The target is a lipocalin-like domain-containing protein from Pseudomonadota.

Target sequence: MSNDTRLSSDLPTRLLGTWRMLSWKRVLVSSGEESDVLGPNPFGYISYAPDGRLMVFVLKSGRPKPKSSPPSPEEKIALFDSLFTYVGSYEVLADRVIHTLDGSWNELWTGTKQTRLLSFSGENLIYTTPETIDPVDGRLCTYRVEFERA

Starting minibinder: QKVDKNSEEYKEFPNFLLVYFQSMGAPGSTLENVKNLLSKFSDETVKKMIEAWQEGDYDEMQKLLVQ

In silico complex, binder last:
């Protein structure tokens, strides 16, 4: 008898491949006001490989080209602050994916686990968060990331 | 209930939260932002957050953060 346990969870298969980031928004709970976390047109990819490898590379909109080589200290800070990239592994659950980071551009992130609540909007992949406090301004908000297939 | 502020978990919790917030959508957050946020909670509530974190119960930890 063919094992049809794959029918009870098609999320792992559906998640496979490369996803292009379309937006990353903060939504204020009080008003519904949205703002862009990485500017209006972030550039980035997330890849979920069949062997369990995860690769993430994301850039903030409008990253400036350095005026010198090597970049000035201020330019190095700006480039570091406008990039998110890490590699690791992933595990898919019923409504979420867990990322385990083996290496990252920011060593504070290396070795951490990060959970993403998942849903789909048509063919697009959506990450959401529960309500949380943004520590920069103390505002109650949620975050939403949208991706299309690359 | 007393919080052991010398425990490794207590000392590392702000760093964990910093990465947690940055990864959700606050990439400009700082350790000072996180420490200021935590200072608004009682020691008992922070202890419960750390316990939830250590047990992997991020839903409970998050609920405590927004109460």
């Amino acid at each position: 008898m063919s094992n049809d346990t794959r029918l009870s969870s098609d999320l792992p298969t559906r998640l496979l491949g490369t996803w292009r980031m379309l937006s990353w928004k903060r939504v204020l709970v009080s008003s519904g006001e949205e703002s862009d976390v990485l500017g209006p047109n972030p550039f980035g990819y997330i890849s979920y490989a069949p062997d369990g490898r995860l690769m993430v590379f994301v850039l903030k909109s409008g990253r400036p080209k350095p005026k010198s080589s090597p970049p000035s200290p201020e330019e190095k800070i700006a480039l570091f602050d406008s990039l998110f990239t890490y590699v690791g592994s992933y595990e898919v659950l019923a409504d979420r994916v867990i990322h385990t980071l083996d290496g990252s551009w920011n060593e504070l992130w290396t070795g951490t686990k990060q959970t993403r609540l998942l849903s789909f909007s048509g063919e697009n992949l959506i990450y959401t968060t529960p309500e949380t406090i943004d520590p920069v301004d103390g505002r109650l908000c949620t975050y939403r990331v949208e991706f299309e297939r690359a | 209930q007393k919080v052991d502020k010398n425990s490794e978990e207590y000392k590392e919790f702000p760093n964990f939260l910093l990465v947690y917030f940055q990864s959700m959508g606050a990439p400009g957050s700082t350790l000072e932002n996180v420490k200021n946020l935590l200072s608004k909670f009682s020691d008992e509530t922070v202890k419960k957050m750390i316990e939830a974190w250590q047990e992997g119960d991020y839903d409970e930890m998050q609920k405590l953060l927004v109460q």

All structures and changes in binding here are predicted, not measured.

## Mutant 1

Q: Would F21A/G25D disrupt binding to the target?

A: Yes, predicted binding falls far below the starting design, our first reference. In the binder's first helix, F21 rests against target P135, while neighbouring loop residue G25 grazes target W24, V37 and Y143. The mutant cannot be placed reliably, so lost ring packing and crowding by aspartate are only possible explanations.

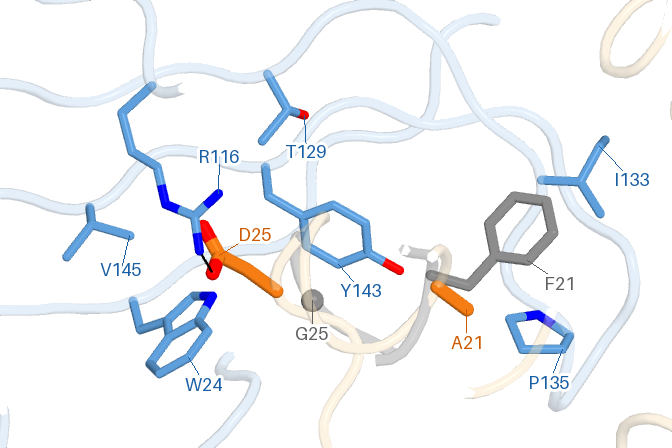
G25D and F21A near target W24, P135 and Y143, with old side chains gray, new ones orange and target residues blue. Each close-up shows one of several predicted models, with close polar atoms joined by dashes; the description keeps to bonds found in a majority of the models.

## Mutant 2

Q: Would S23D/Y58Q bind less well than the reference?

A: No, it is predicted to bind about as well. Like serine, D23 touches target W109, and it adds contact with Q114, plus a salt bridge and backbone hydrogen bond to R116. On helix 4, Q58 hydrogen-bonds to target T115, which tyrosine only brushed. Shedding water may offset these polar gains.

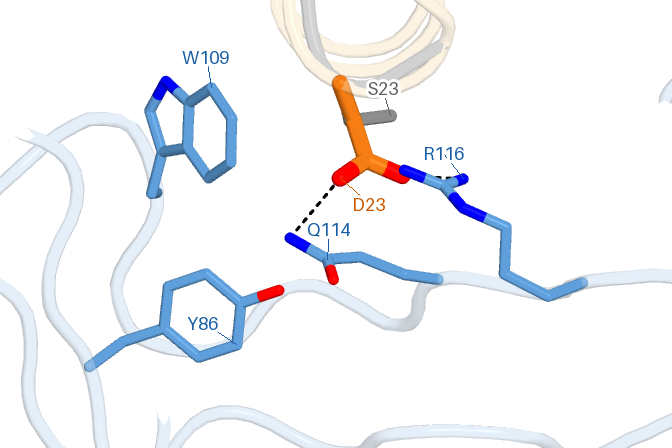
S23D beside target W109, Q114 and R116.

## Mutant 3

Q: Does V19I/F21I bind less well than the reference?

A: Yes, far less well in the prediction. I19 keeps valine's contacts with target L108 and W109, and I21 still meets P135. However, binder M24 loses its backbone hydrogen bond to target W24 and its packing against Y143, and binder A26 leaves P135. The isoleucines may seat helix 1 differently.

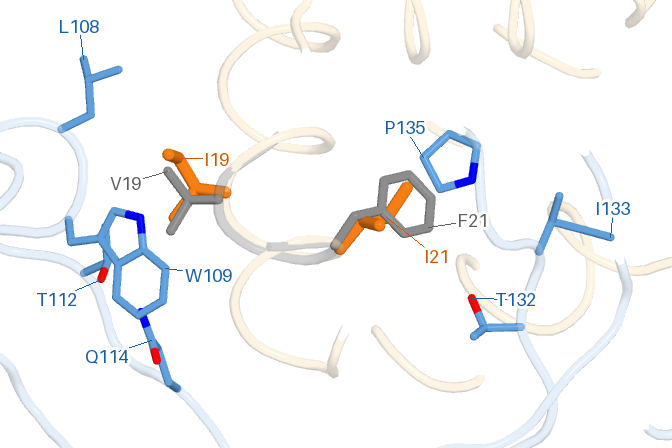
V19I and F21I near target L108, W109 and P135.

## Mutant 4

Q: Would S29N/Q62F disrupt binding?

A: Yes, severely, by prediction. Loop residue N29 gains packing against target P135. On helix 4, however, Q62 hydrogen-bonded to target T132 and the E131 backbone, whereas phenylalanine only lies against T132 and I133. The binder shifts, and its M24 loses the bond to target W24. Position 62 probably needs a polar group.

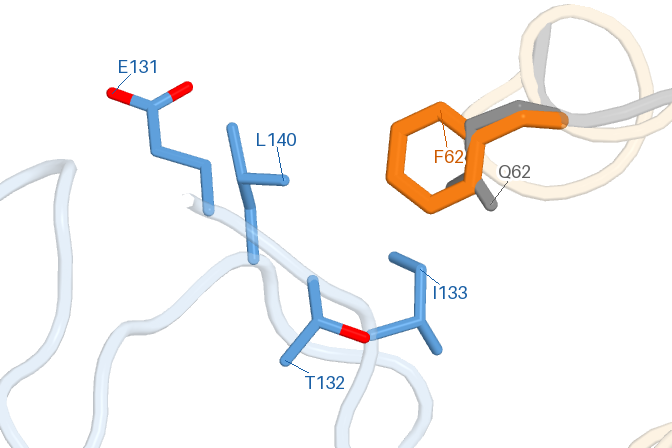
Q62F near target E131, T132 and I133, with the old binder laid onto the new pose.

## Mutant 5

Q: Would Q22I/S23F/M24I bind less well than the reference?

A: Yes, it is expected to bind far less well. In helix 1, Q22 hydrogen-bonds to target W109, S23 sits against that ring, and M24 nestles among target T129, T132 and Y143. Isoleucine cannot make glutamine's side-chain bond, and phenylalanine may not fit, but no dependable pose emerges to test either idea.

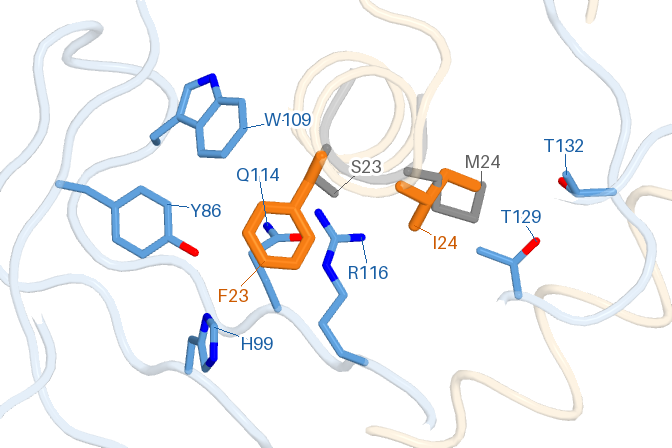
S23F and M24I near target W109, T129 and T132.

## Mutant 6

Q: Does S23G/M24L/Q62N bind less well than the reference?

A: No, it is predicted to bind better and becomes the reference. G23 only skims target W109, L24 preserves methionine's contacts, and the shorter N62 retains the bonds to target E131 and T132 while leaving P130. Binder V19 now reaches target T112. The helix may settle closer, though no single replacement can be credited.

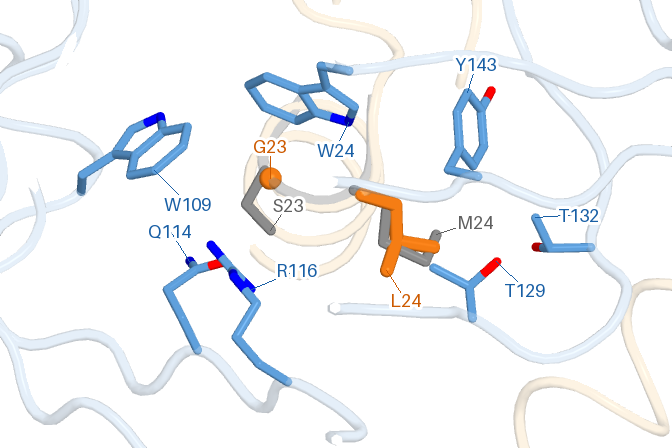
M24L and S23G near target W109, T129, T132 and Y143.

## Mutant 7

Q: Would L24S/G28I disrupt binding?

A: Yes, the predicted loss is large. S24 gives up leucine's packing against target T129, T132 and Y143, along with the backbone bond to target W24. In the loop, I28 hardly meets target V136, just like glycine. Serine probably underfills its site, although isoleucine could also strain the loop.

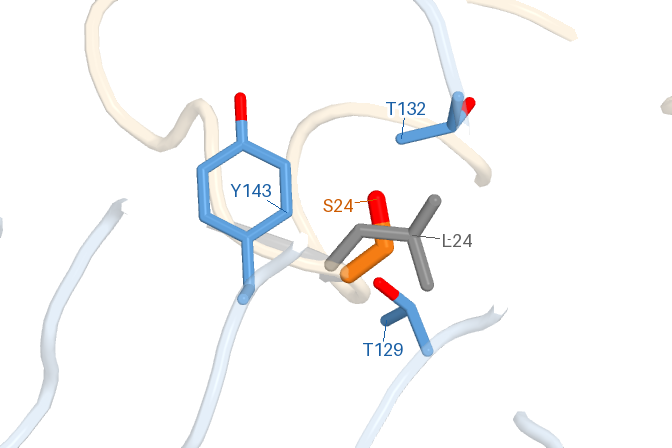
L24S facing target T129, T132 and Y143.

## Mutant 8

Q: Would L24Y/A26I/N62H bind less well than the reference?

A: Yes, computed binding is far weaker. Y24 reaches target P130 but loses Y143 and the bond to target W24, suggesting that the ring fits poorly. I26 adds target D134 and Y143 to alanine's P135 contact, while H62 loses the hydrogen bond to T132. Binder P27 also leaves target F84.

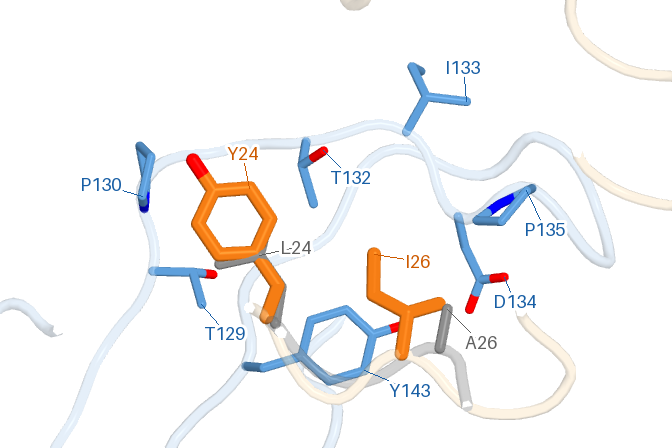
L24Y and A26I near target P130, D134, P135 and Y143.

## Mutant 9

Q: Does P27L/S29A bind less well than the reference?

A: No, predicted binding improves, and both loop replacements join the reference. Proline touched target V37 and F84; leucine also reaches target W24, L38 and W109. A29, like serine, only grazes target P135 and V136. Fuller occupation of this hydrophobic patch is the likely reason, though P27L is not tested alone.

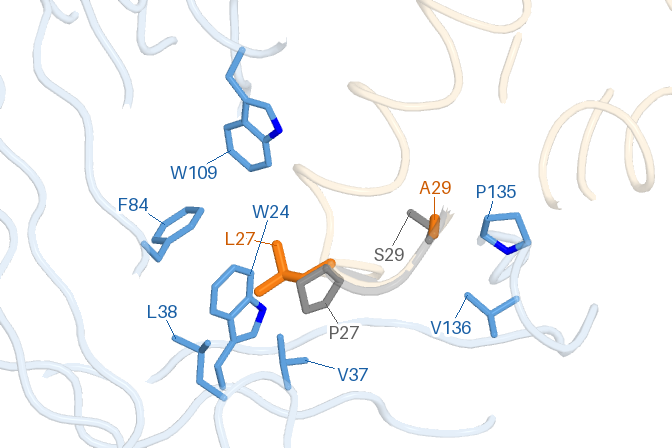
P27L and S29A near target W24, V37, L38, F84, W109 and P135.

## Mutant 10

Q: Would F41Y/E51D/Y58D disrupt binding?

A: No, predicted binding looks undisturbed, and the reference stays. None of the original residues holds a steady target contact. Loop residue Y41 now brushes target I133, D58 brushes T115, and D51 on helix 3 remains out of contact. Their peripheral location probably explains the tolerance.

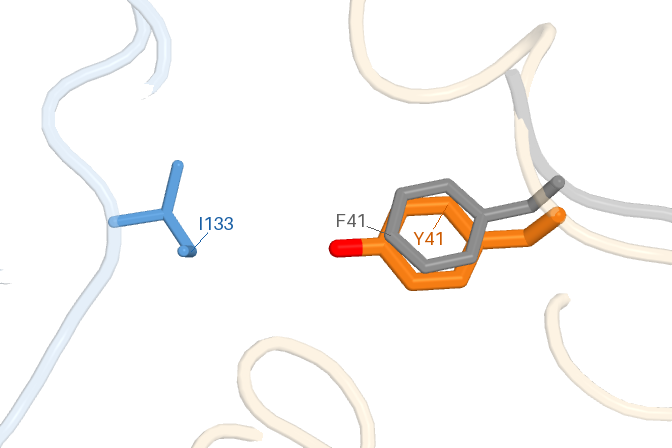
F41Y beside target I133.

## Mutant 11

Q: Would F21V/G23Y/G25I bind less well than the reference?

A: Yes, far less well, and the prediction yields no trustworthy pose. In the reference, F21 covers target P135, the G23 backbone bonds to target R116, and G25 lies near target W24 and Y143. Large side chains replacing the glycines could obstruct this close approach.

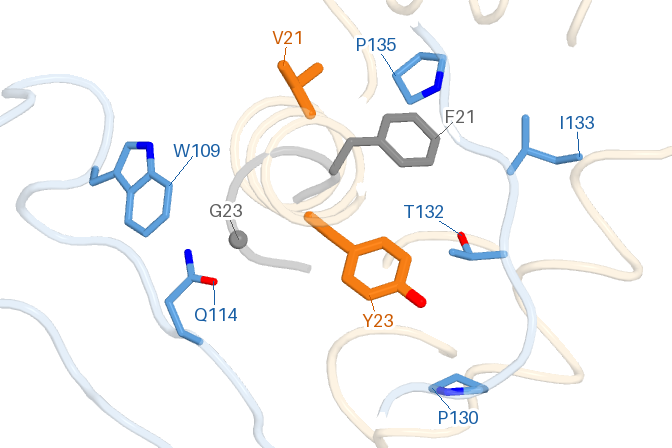
G23Y and F21V near target W109, Q114 and P135, with the mutant laid onto the earlier design's pose.

## Mutant 12

Q: Does F21L/D59E bind less well than the reference?

A: No, it is modelled as binding about equally, so the reference stands. Leucine takes over phenylalanine's contact with target P135, suggesting that a ring is unnecessary. On helix 4, the longer E59 forms a salt bridge with target R96, which aspartate scarcely reached, without evident benefit.

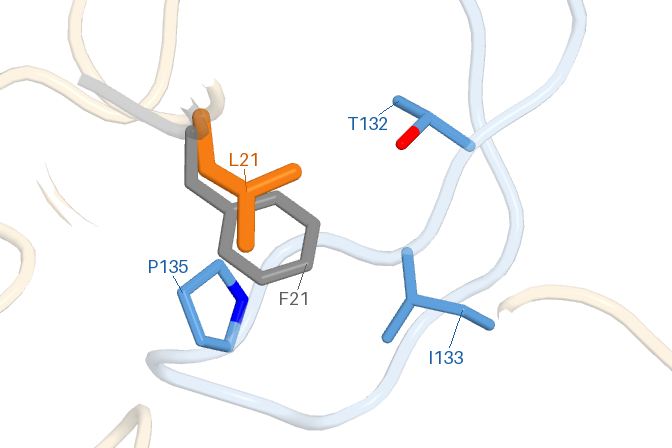
F21L near target I133 and P135.

## Mutant 13

Q: Would L24M/A29M/L37F disrupt binding?

A: Yes, predicted binding drops sharply. M24 keeps leucine's partners, M29 now presses against target P135 and V136, and binder F37 on helix 2 adds P135 to its I133 contact. Binder N33 loses P135, perhaps crowded out, but the contacts do not explain so large a drop.

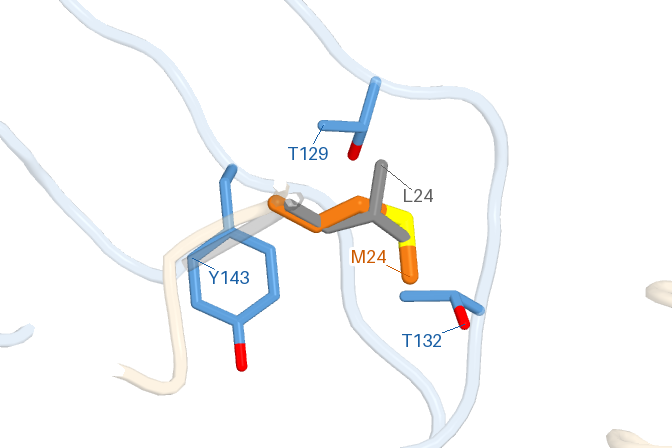
L24M among target T129, T132 and Y143.

## Mutant 14

Q: Would L37F/D59V bind less well than the reference?

A: No, it is predicted to bind about as well. Binder F37 meets target I133 as leucine does, V59 abandons a faint contact with target R96, and binder N62 loses its bond to T132. This tolerance points to L24M, A29M or the combination as the trouble in mutant 13.

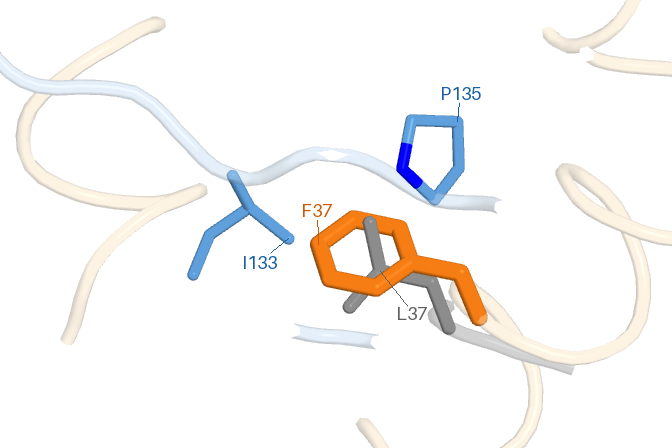
L37F near target I133 and P135.

## Mutant 15

Q: Does N15E/D59E bind less well than the reference?

A: No, predicted binding is much the same, and neither replacement is kept. On helix 1, E15 reaches target L108, where asparagine had no lasting contact. E59 makes no salt bridge this time, so its pairing with target R96 seems unreliable.

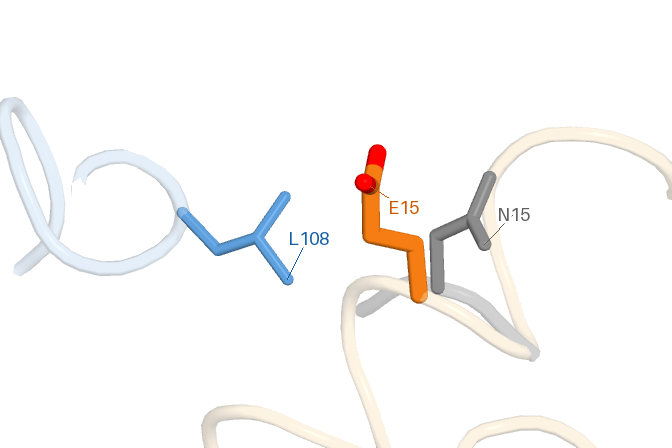
N15E beside target L108.

## Mutant 16

Q: Would V19I/L24R/V66F disrupt binding?

A: Yes, the predicted disruption is severe. R24 keeps target T129 but loses T132 and Y143; its long, charged side chain probably suits this site poorly. I19 adds a backbone bond to target Q114, and F66 on helix 4 adds contact with E131. Meanwhile, binder L27 separates from target W24 and W109.

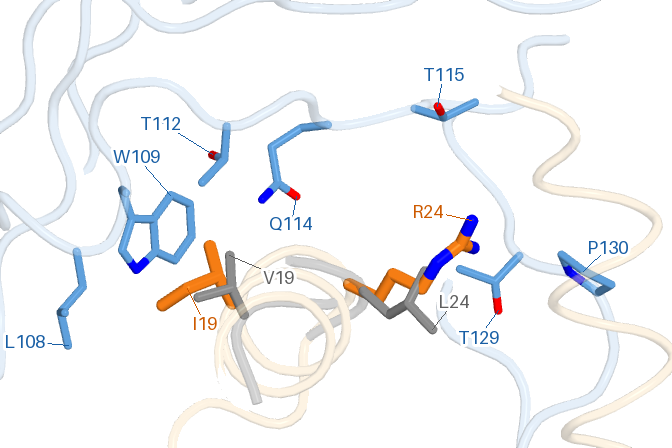
L24R and V19I near target L108, W109, Q114 and T129.

## Mutant 17

Q: Would A26I/V34T/V66I bind less well than the reference?

A: Yes, it is expected to bind less well. I26 presses on target D134, P135 and Y143, which alanine only skims, while the more polar T34 on helix 2 nearly loses P135. I66 adds target E131 and I133. Binder L27 leaves target W24, L38 and W109, possibly because I26 displaces the loop.

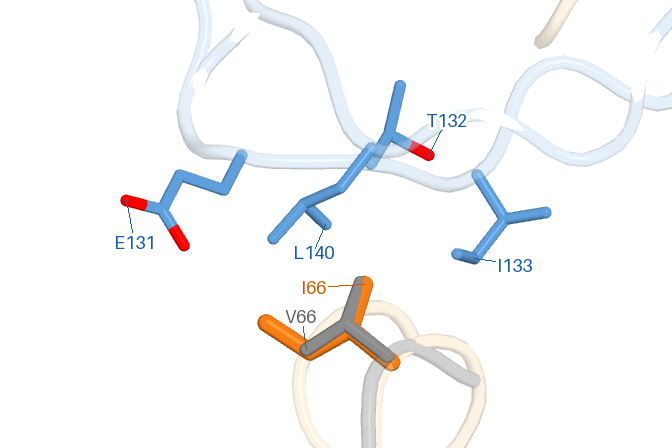
V66I near target E131, T132, I133 and L140.

## Mutant 18

Q: Does L27F/N33D bind less well than the reference?

A: No, computed binding is about equal. F27 keeps leucine's hydrophobic partners except target W109, and D33 on helix 2 keeps target P135 but loses V136. The patch apparently accommodates either large nonpolar side chain, and the reference is unchanged.

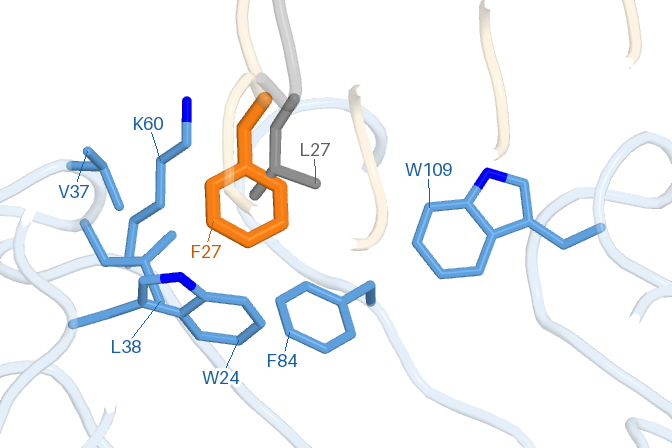
L27F among target W24, V37, L38, F84 and W109.

## Mutant 19

Q: Would G25V/N33D disrupt binding?

A: Yes, predicted binding is far weaker. D33 retains asparagine's contacts and is tolerated in mutant 18, which implicates G25V. Valine pushes against target D134 and Y143, while binder L24 loses target T132 and binder L27 loses target W24 and V37. The loop probably needs glycine's small size or backbone freedom.

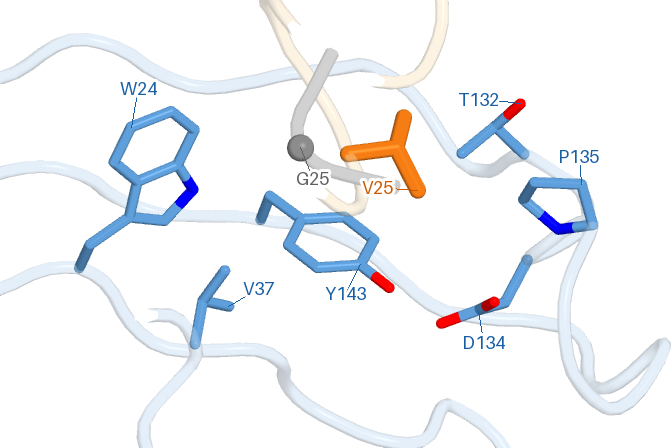
G25V near target W24, V37, D134 and Y143.

## What the target wants

The best design is mutant 9, carrying S23G/M24L/P27L/S29A/Q62N, and it is predicted to bind far better than the start.

Final sequence: QKVDKNSEEYKEFPNFLLVYFQGLGALGATLENVKNLLSKFSDETVKKMIEAWQEGDYDEMNKLLVQ

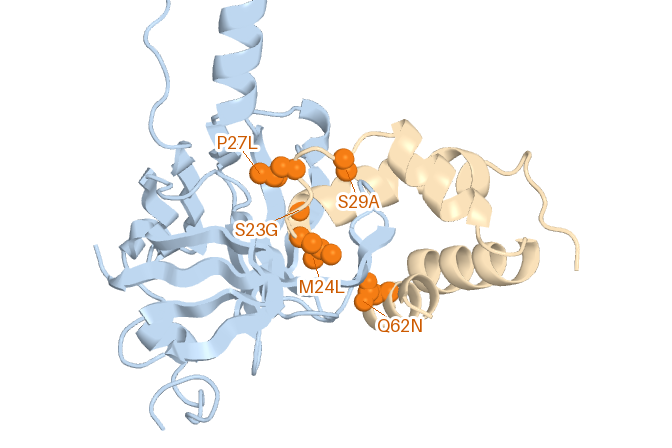
The final complex, with the target pale blue, the binder pale orange and side chains that differ from the start as orange spheres.

The predictions favor an interface centred on the end of helix 1 and the following loop: leucine at binder position 24 against target T129, T132 and Y143, glycine at 25, and leucine or phenylalanine at 27 in the hydrophobic patch around target W24 and F84. Position 23 suits glycine, its backbone bonded to target R116, though serine and aspartate also appear workable.

Around this centre, they favor retaining binder V19 and Q22 against target W109, phenylalanine or leucine at 21 against P135, and an amide at 62 bonded to target E131 and T132. Binder N33, V34, L37 and V66 complete the packing along target T132 to L140.

Mutants with serine, tyrosine or arginine at 24, a side chain at 25, isoleucine at 19 or 26, or a ring at 23 or 62 all have weaker predicted binding, although each carries other replacements too. Extra polar contacts at the edge bring no clear predicted gain, and added bulk is best avoided wherever it draws binder L24 or L27 away from the target.